Side-chain preferences of a minibinder against archaeal ribonuclease P protein component 1

An isoleucine on a β-strand forms the hydrophobic centre of the site studied here on ribonuclease P protein component 1, from Archaea. The binder is a 94-residue miniprotein. All structures and binding effects described below are computational predictions, with no experimental measurement behind them.

Target sequence: MSMNREVLVGSDAKVIGSSNPSDVGIKGTIVDETAHMLDIEDENGTIRRIIKKNVILEIDGVHVDGMTILGRSENRIKNRIKLKRR

Starting binder sequence: PLFMFRIRLDENILIIETESGNQFQLRIPEKYVDDMRKFVAEVKPIVEGEKLSFEEVYSIMKRLSDHLRNRYGISIPPETIIRMMGPEYEKELQ

Predicted complex (target, then binder):
Amino acid sequence: MSMNREVLVGSDAKVIGSSNPSDVGIKGTIVDETAHMLDIEDENGTIRRIIKKNVILEIDGVHVDGMTILGRSENRIKNRIKLKRR
Amino acid sequence: PLFMFRIRLDENILIIETESGNQFQLRIPEKYVDDMRKFVAEVKPIVEGEKLSFEEVYSIMKRLSDHLRNRYGISIPPETIIRMMGPEYEKELQ
Repeated sequence: MSMNREVLVGSDAKVIGSSNPSDVGIKGTIVDETAHMLDIEDENGTIRRIIKKNVILEIDGVHVDGMTILGRSENRIKNRIKLKRR
Repeated sequence: PLFMFRIRLDENILIIETESGNQFQLRIPEKYVDDMRKFVAEVKPIVEGEKLSFEEVYSIMKRLSDHLRNRYGISIPPETIIRMMGPEYEKELQ
């Protein structure tokens, strides 16, 4: 099941898996997004840029294959399925 | 085509490395590291002992995927793992 999210910017994210070893362990707030990339700012203010298709993320407790969130948020708006945790 | 890859656990990082040098790495929560170590010990002789058909690769990744989901609550489909192992593996999914 893929997860479509209208807006990723502002969400807390953690890279739990990657085909790029340097990505694993990156965590922080998503501060920017392009069609293929995410910028994650850690608690120290360091911004790491990751390639969506190379990573598996944990976003708000949900495991997300980065391939399923390709494209910019505005292009995903019409197909959005929001999951709310209780 | 036939495939060979290595699997190991380095502290809490599961590492799958292919002959082409591609790596997939997955962080395992610390509370599950001992269990993952047992899983790796069971699988390692199977995957490093001989070359595998793609069907055998898929079966092993399904077993890993099920293990992660059922025991750790980590939902990663086997197709995702295979894609991250590199283009030579991904093309067999098509």

That isoleucine, target Ile56, is covered by binder Phe24, Ile76, Thr80 and Met84. The binder's third strand runs alongside the target, with backbone hydrogen bonds from Gln25 to target Ser18 and from Arg27 to target Ile16. On the binder's third helix, Thr80 and Arg83 engage target Asp65. Every substitution is in the binder, and each variant is built on and compared with the best design so far, the incumbent.

L26R probably brings a large loss in affinity. Binder Leu26 rests against target Ile16, whereas the arginine variant cannot be placed on the target with confidence. A charged group is presumably a poor replacement in this hydrophobic contact.

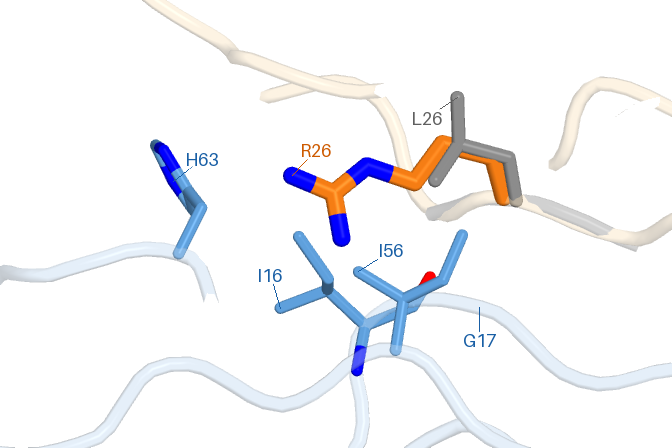
L26R, overlaid on the earlier pose near target Ile16, Gly17, Ile56 and His63, with the old side chain gray, the new one orange and target residues blue. Only one of the repeated predictions is pictured each time, with dashes for its possible hydrogen bonds; the description keeps to bonds found in a majority of the models.

Swapping in Q25M+S75K+I76M gives a binder predicted to be weaker. In the incumbent, Gln25 lies against target Pro21, Ser75 grazes target His63, and Ile76 helps cover target Ile56. The variant's binding mode is uncertain, so the loss cannot be traced to any one of these positions.

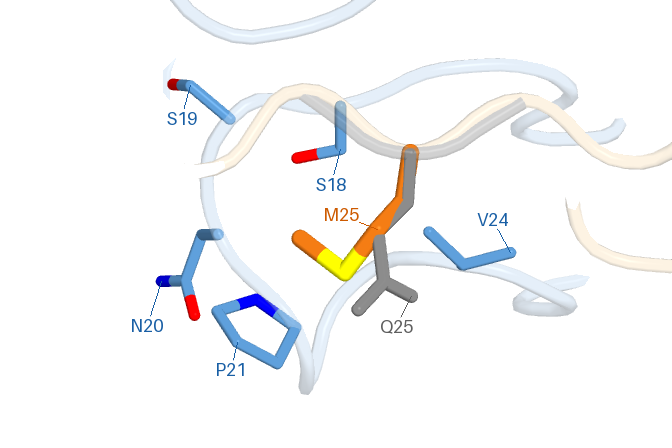
Q25M with target Ser18, Ser19, Asn20, Pro21 and Val24.

Relative to the incumbent, R27N+I74L+M84N greatly weakens the predicted association. The original residues contact target Ile16, His63 and the stretch from Asn54 to Ile56, respectively, and no reliable arrangement emerges once they are replaced. A short, polar asparagine may cover Ile56 poorly, although the other substitutions could matter as much.

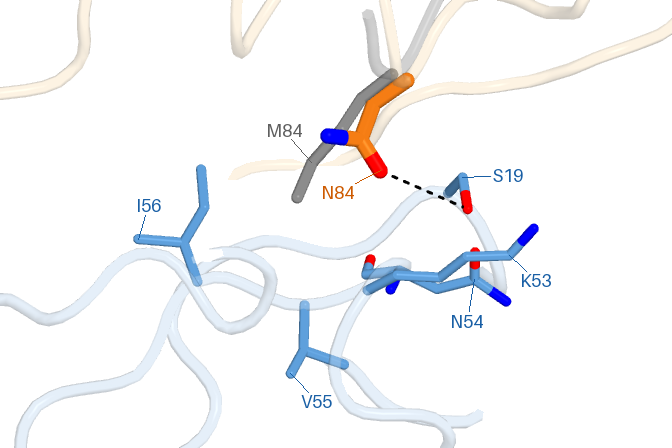
M84N with target Ser19 and Lys53 to Ile56.

F24Y+L26V+M84V most likely costs a great deal of affinity, and leaves the geometry of the complex unresolved. Tyrosine adds a hydroxyl to the ring that meets target Gly17, Ser18 and Ile56, while the valines shorten side chains that reach target Ile16 and Ile56. Hydrophobic character alone appears insufficient, with shape and reach also likely to count.

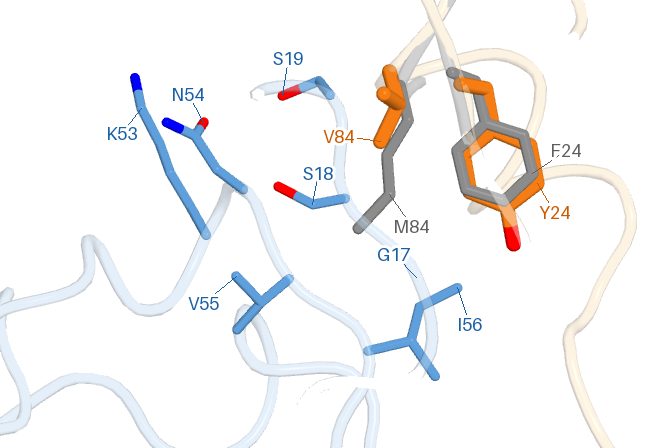
M84V and F24Y, overlaid on the earlier pose near target Gly17 to Ser19 and Lys53 to Ile56.

With S75A, the binder is expected to bind much like the incumbent. Serine and alanine at this loop position both only skim target His63, which suggests that the hydroxyl contributes little. Ser75 stays.

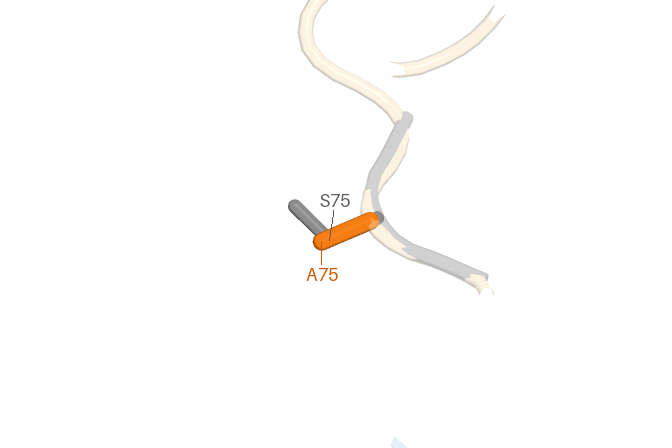
S75A, with no target residue near enough to be drawn.

Against the incumbent, F24L+L26E+R83H sharply weakens the modelled association. It removes the aromatic ring over target Ile56 and introduces a carboxylate at the position facing target Ile16. It also replaces Arg83, which forms a salt bridge with target Asp65, hydrogen-bonds to the Lys53 backbone and lies against Met67. Histidine is shorter and mostly neutral, but without a dependable model of the complex, each change remains a plausible cause.

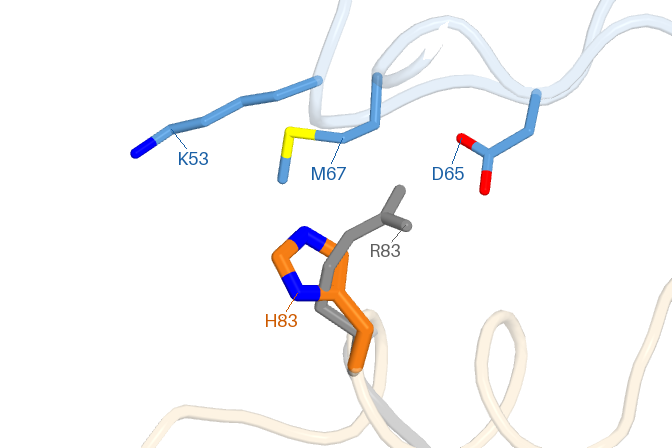
R83H, overlaid on the earlier pose near target Lys53, Asp65 and Met67.

The likely result of Q23M is a loss in affinity. Both side chains make only glancing contact with target Ser18, Ser19 and Pro21. Nearby, binder Phe24 loses target Gly17 and Ser18, and binder Met84 exchanges target Asn54 for Ser19. These small shifts do not clearly explain the result.

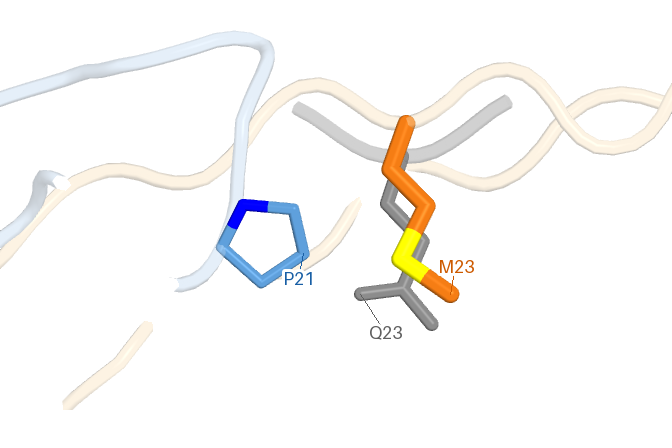
Q23M with target Pro21.

Introducing F24H+L26I+R27Q leaves the binder far weaker in prediction, with no well-defined position on the target. Histidine makes the ring facing target Ile56 more polar, while isoleucine and glutamine alter the side chains that meet target Ile16. The combination seems to upset the pairing strand, though the individual effects are inseparable.

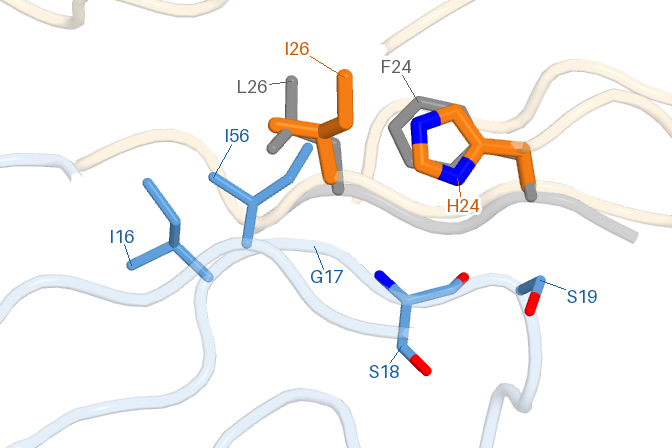
F24H and L26I with target Ile16 to Ser19 and Ile56.

Relative to the incumbent, Q25F greatly strengthens the predicted association. The backbone hydrogen bond to target Ser18 persists, and where glutamine lay against only Pro21, phenylalanine spreads over Ser19, Asn20 and Pro21. A flat, nonpolar ring plausibly suits the proline and the loop leading into it. Elsewhere, binder Ser75 gains a backbone hydrogen bond to target His63, Met84 trades target Val55 for Ser19, and Phe24 loses target Gly17 and Ser18. Q25F is carried forward.

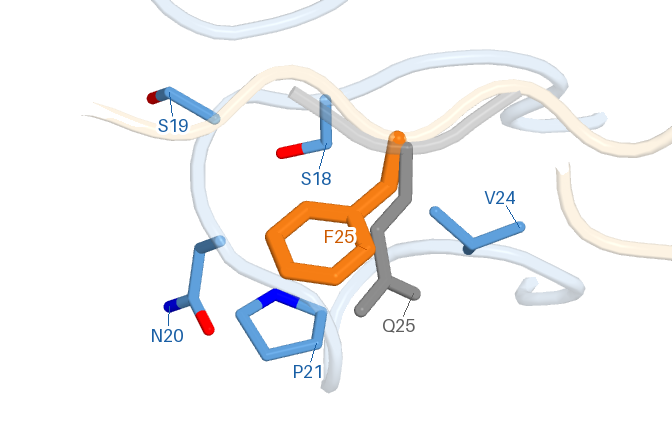
Q25F with target Ser18, Ser19, Asn20, Pro21 and Val24.

F24M+F25S+R27F probably lowers affinity. Methionine barely reaches target Ile56, and serine keeps the backbone bond to target Ser18 but gives up the Ser19 to Pro21 surface. Phe27 meets target Ile16 and Val24 much as arginine did. Binder Leu26 and Met84 also lose contacts, while Ile13 picks up target Val24. Strand pairing survives, so reduced side-chain packing is the likelier explanation.

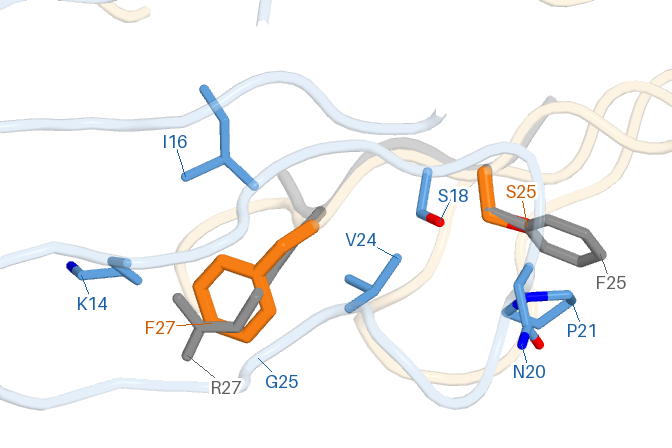
F25S and R27F with target Lys14, Ile16, Ser18, Pro21 and Val24.

Swapping in R27E yields a stronger binder in the model. Glutamate retains the backbone bond and packing with target Ile16, relinquishes Val24, and forms a salt bridge with target Lys14. The benefit probably comes from replacing a like charge near that lysine with an opposite one. R27E joins Q25F in the incumbent.

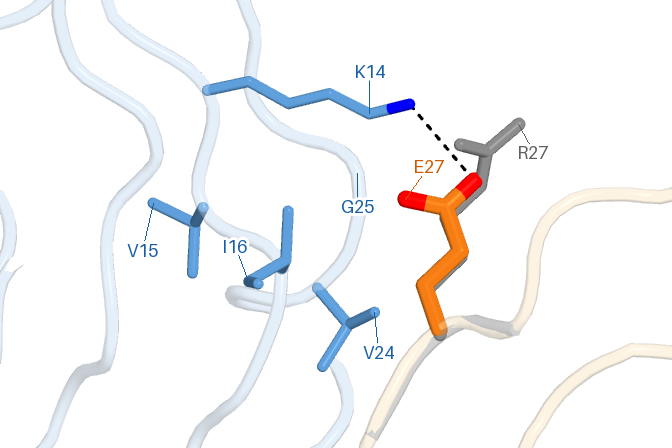
R27E with target Lys14, Val15, Ile16 and Val24.

Compared with that design, S75N+P77S+M84F strengthens the computed association. Asn75 preserves the backbone bond to target His63, and neither proline nor serine at position 77 has a persistent target contact. Phe84 keeps the methionine's contacts with target Ser18, Ser19 and Asn54 and extends to Val55 and Ile56. This broader coverage is an attractive explanation, but the variant does not isolate it. All three substitutions are retained.

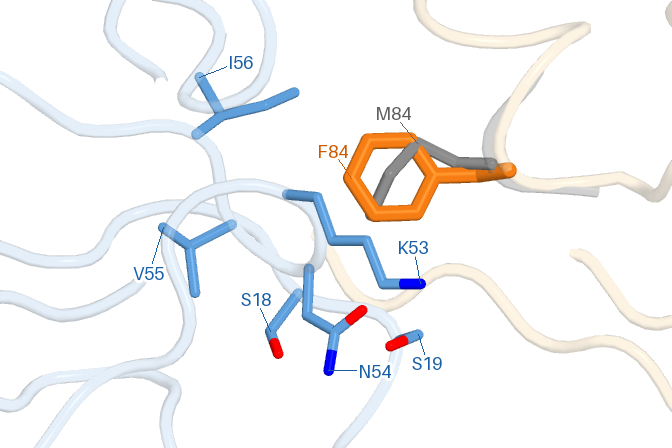
M84F with target Ser18, Ser19 and Lys53 to Ile56.

The probable effect of F25M+N75S+F84I is a large drop in affinity. Met25 still covers target Ser19 and Pro21 and even adds Asn20, but Ser75 loses the hydrogen bond to target His63, and Ile84 no longer reaches target Ser18 or Val55. The loss of the aromatic rings may be responsible, although the loop change cannot be excluded.

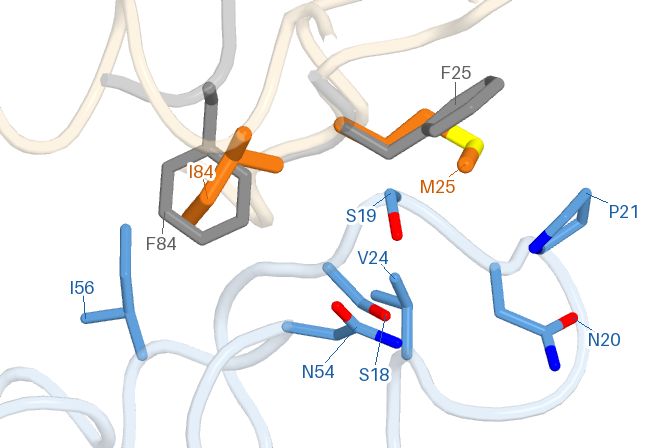
F25M and F84I with target Ser18 to Pro21, Asn54 and Ile56.

With F25W, the binder is predicted to end up weaker. Tryptophan maintains the backbone bond to target Ser18 and the contact with Pro21, but loses Ser19. The larger indole apparently fits this loop less well than a phenyl ring, so Phe25 remains.

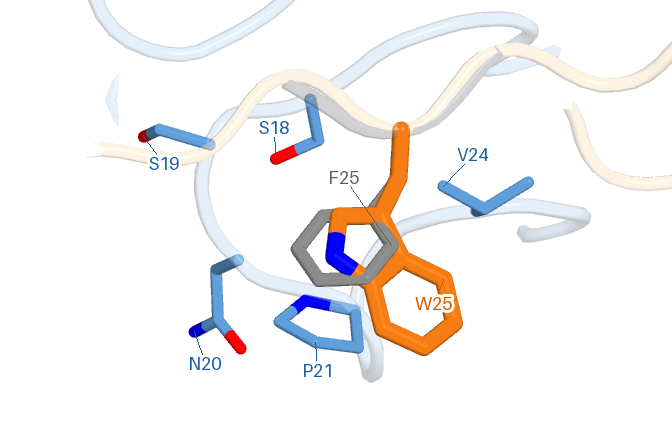
F25W with target Ser18, Ser19, Asn20, Pro21 and Val24.

Relative to the incumbent, N75T leaves the predicted association essentially unaltered. Both residues hydrogen-bond to target His63 through the binder's backbone, which may explain why the side chain matters little. Asn75 is kept.

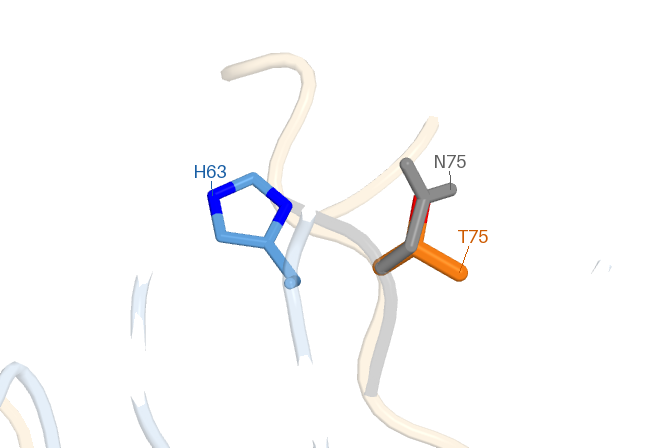
N75T with target His63.

I13K+E27Q+F84R probably entails a severe loss in affinity. Binder Lys13 makes fuller contact with target Val24 than isoleucine did, and Phe24 regains target Gly17, but neutral Gln27 forfeits the salt bridge to target Lys14. Arg84 abandons the ring's broad packing for hydrogen bonds to the backbone of target Lys53 and Val55 and a salt bridge with Asp65. These new polar contacts, which must compete with water, seem not to repay the combined losses.

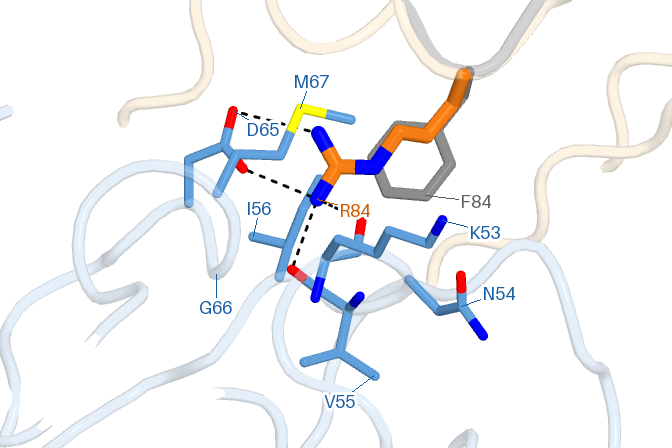
F84R with target Lys53 to Ile56, Asp65 and Met67.

Swapping in T80F makes for a much weaker predicted binder. Phenylalanine still touches target Ile56 and Asp65, but cannot form the threonine's hydrogen bond to the aspartate. Binder Phe84, one helical turn away, also loses target Ser18 and Val55. The ring probably both deprives the carboxylate of a partner and crowds its neighbour.

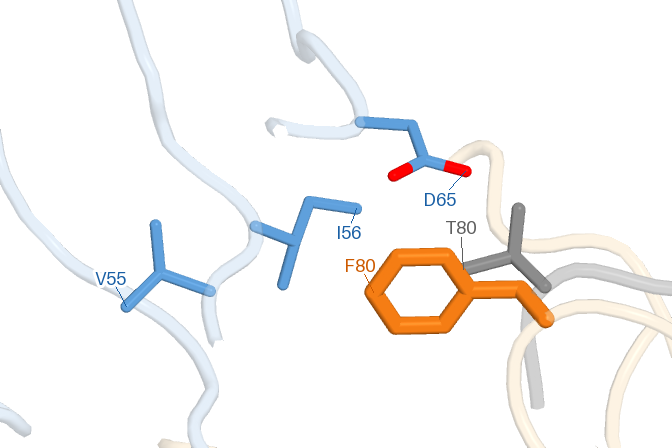
T80F with target Val55, Ile56 and Asp65.

Against the incumbent, E27D makes no real difference to the modelled association. Aspartate keeps the salt bridge to target Lys14 and the backbone bond and packing with Ile16, and adds contact with Val24. Charge appears to matter more here than length, and Glu27 stays.

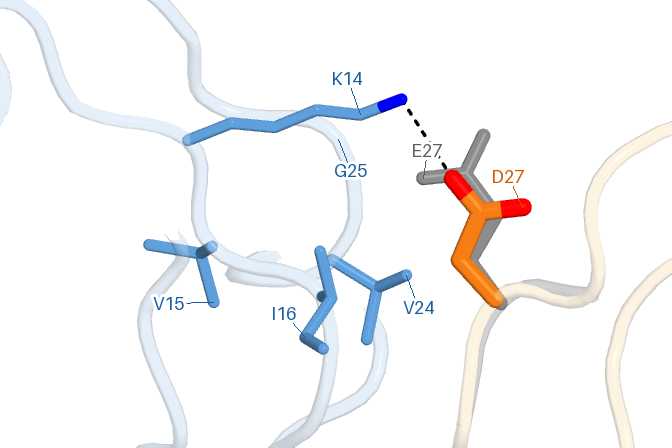
E27D with target Lys14, Val15, Ile16 and Val24.

The best design overall carries Q25F+R27E+S75N+P77S+M84F. Its interface is modelled with confidence, and it is predicted to bind far more strongly than the starting design.

Final binder sequence: PLFMFRIRLDENILIIETESGNQFFLEIPEKYVDDMRKFVAEVKPIVEGEKLSFEEVYSIMKRLSDHLRNRYGINISPETIIRFMGPEYEKELQ

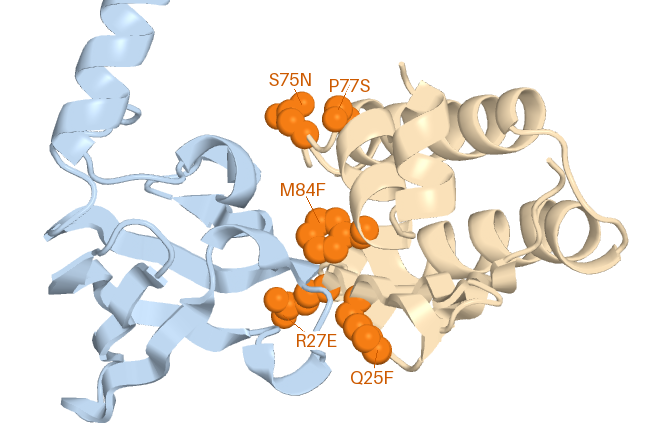
The final complex, with the target pale blue, the binder pale orange and side chains that differ from the start shown as orange spheres.

The predictions favor a binder strand that pairs with the backbone of target Ile16 and Ser18 and presents side chains matched to the adjacent surface. The clearest preferences are phenylalanine at binder position 25, over target Ser19 and Pro21, and an acid, either glutamate or aspartate, at position 27, facing target Lys14. Between them, Leu26 supplies a nonpolar contact with target Ile16.

Around target Ile56, the favored arrangement is a hydrophobic cover of binder Phe24, Ile76 and Phe84, with the small, hydroxyl-bearing Thr80 and the positive Arg83 serving target Asp65. Support for positions 24, 76, 83 and 84 is less direct, because they change only alongside others. Position 75 accepts several small side chains, its bond to target His63 being made by the backbone.

The predictions argue against arginine at position 26 or 27, tryptophan at 25, methionine at 23 and a bulky ring at 80. They also caution against trading the packing at positions 24 and 84 for smaller or more polar side chains, even when these offer new hydrogen bonds.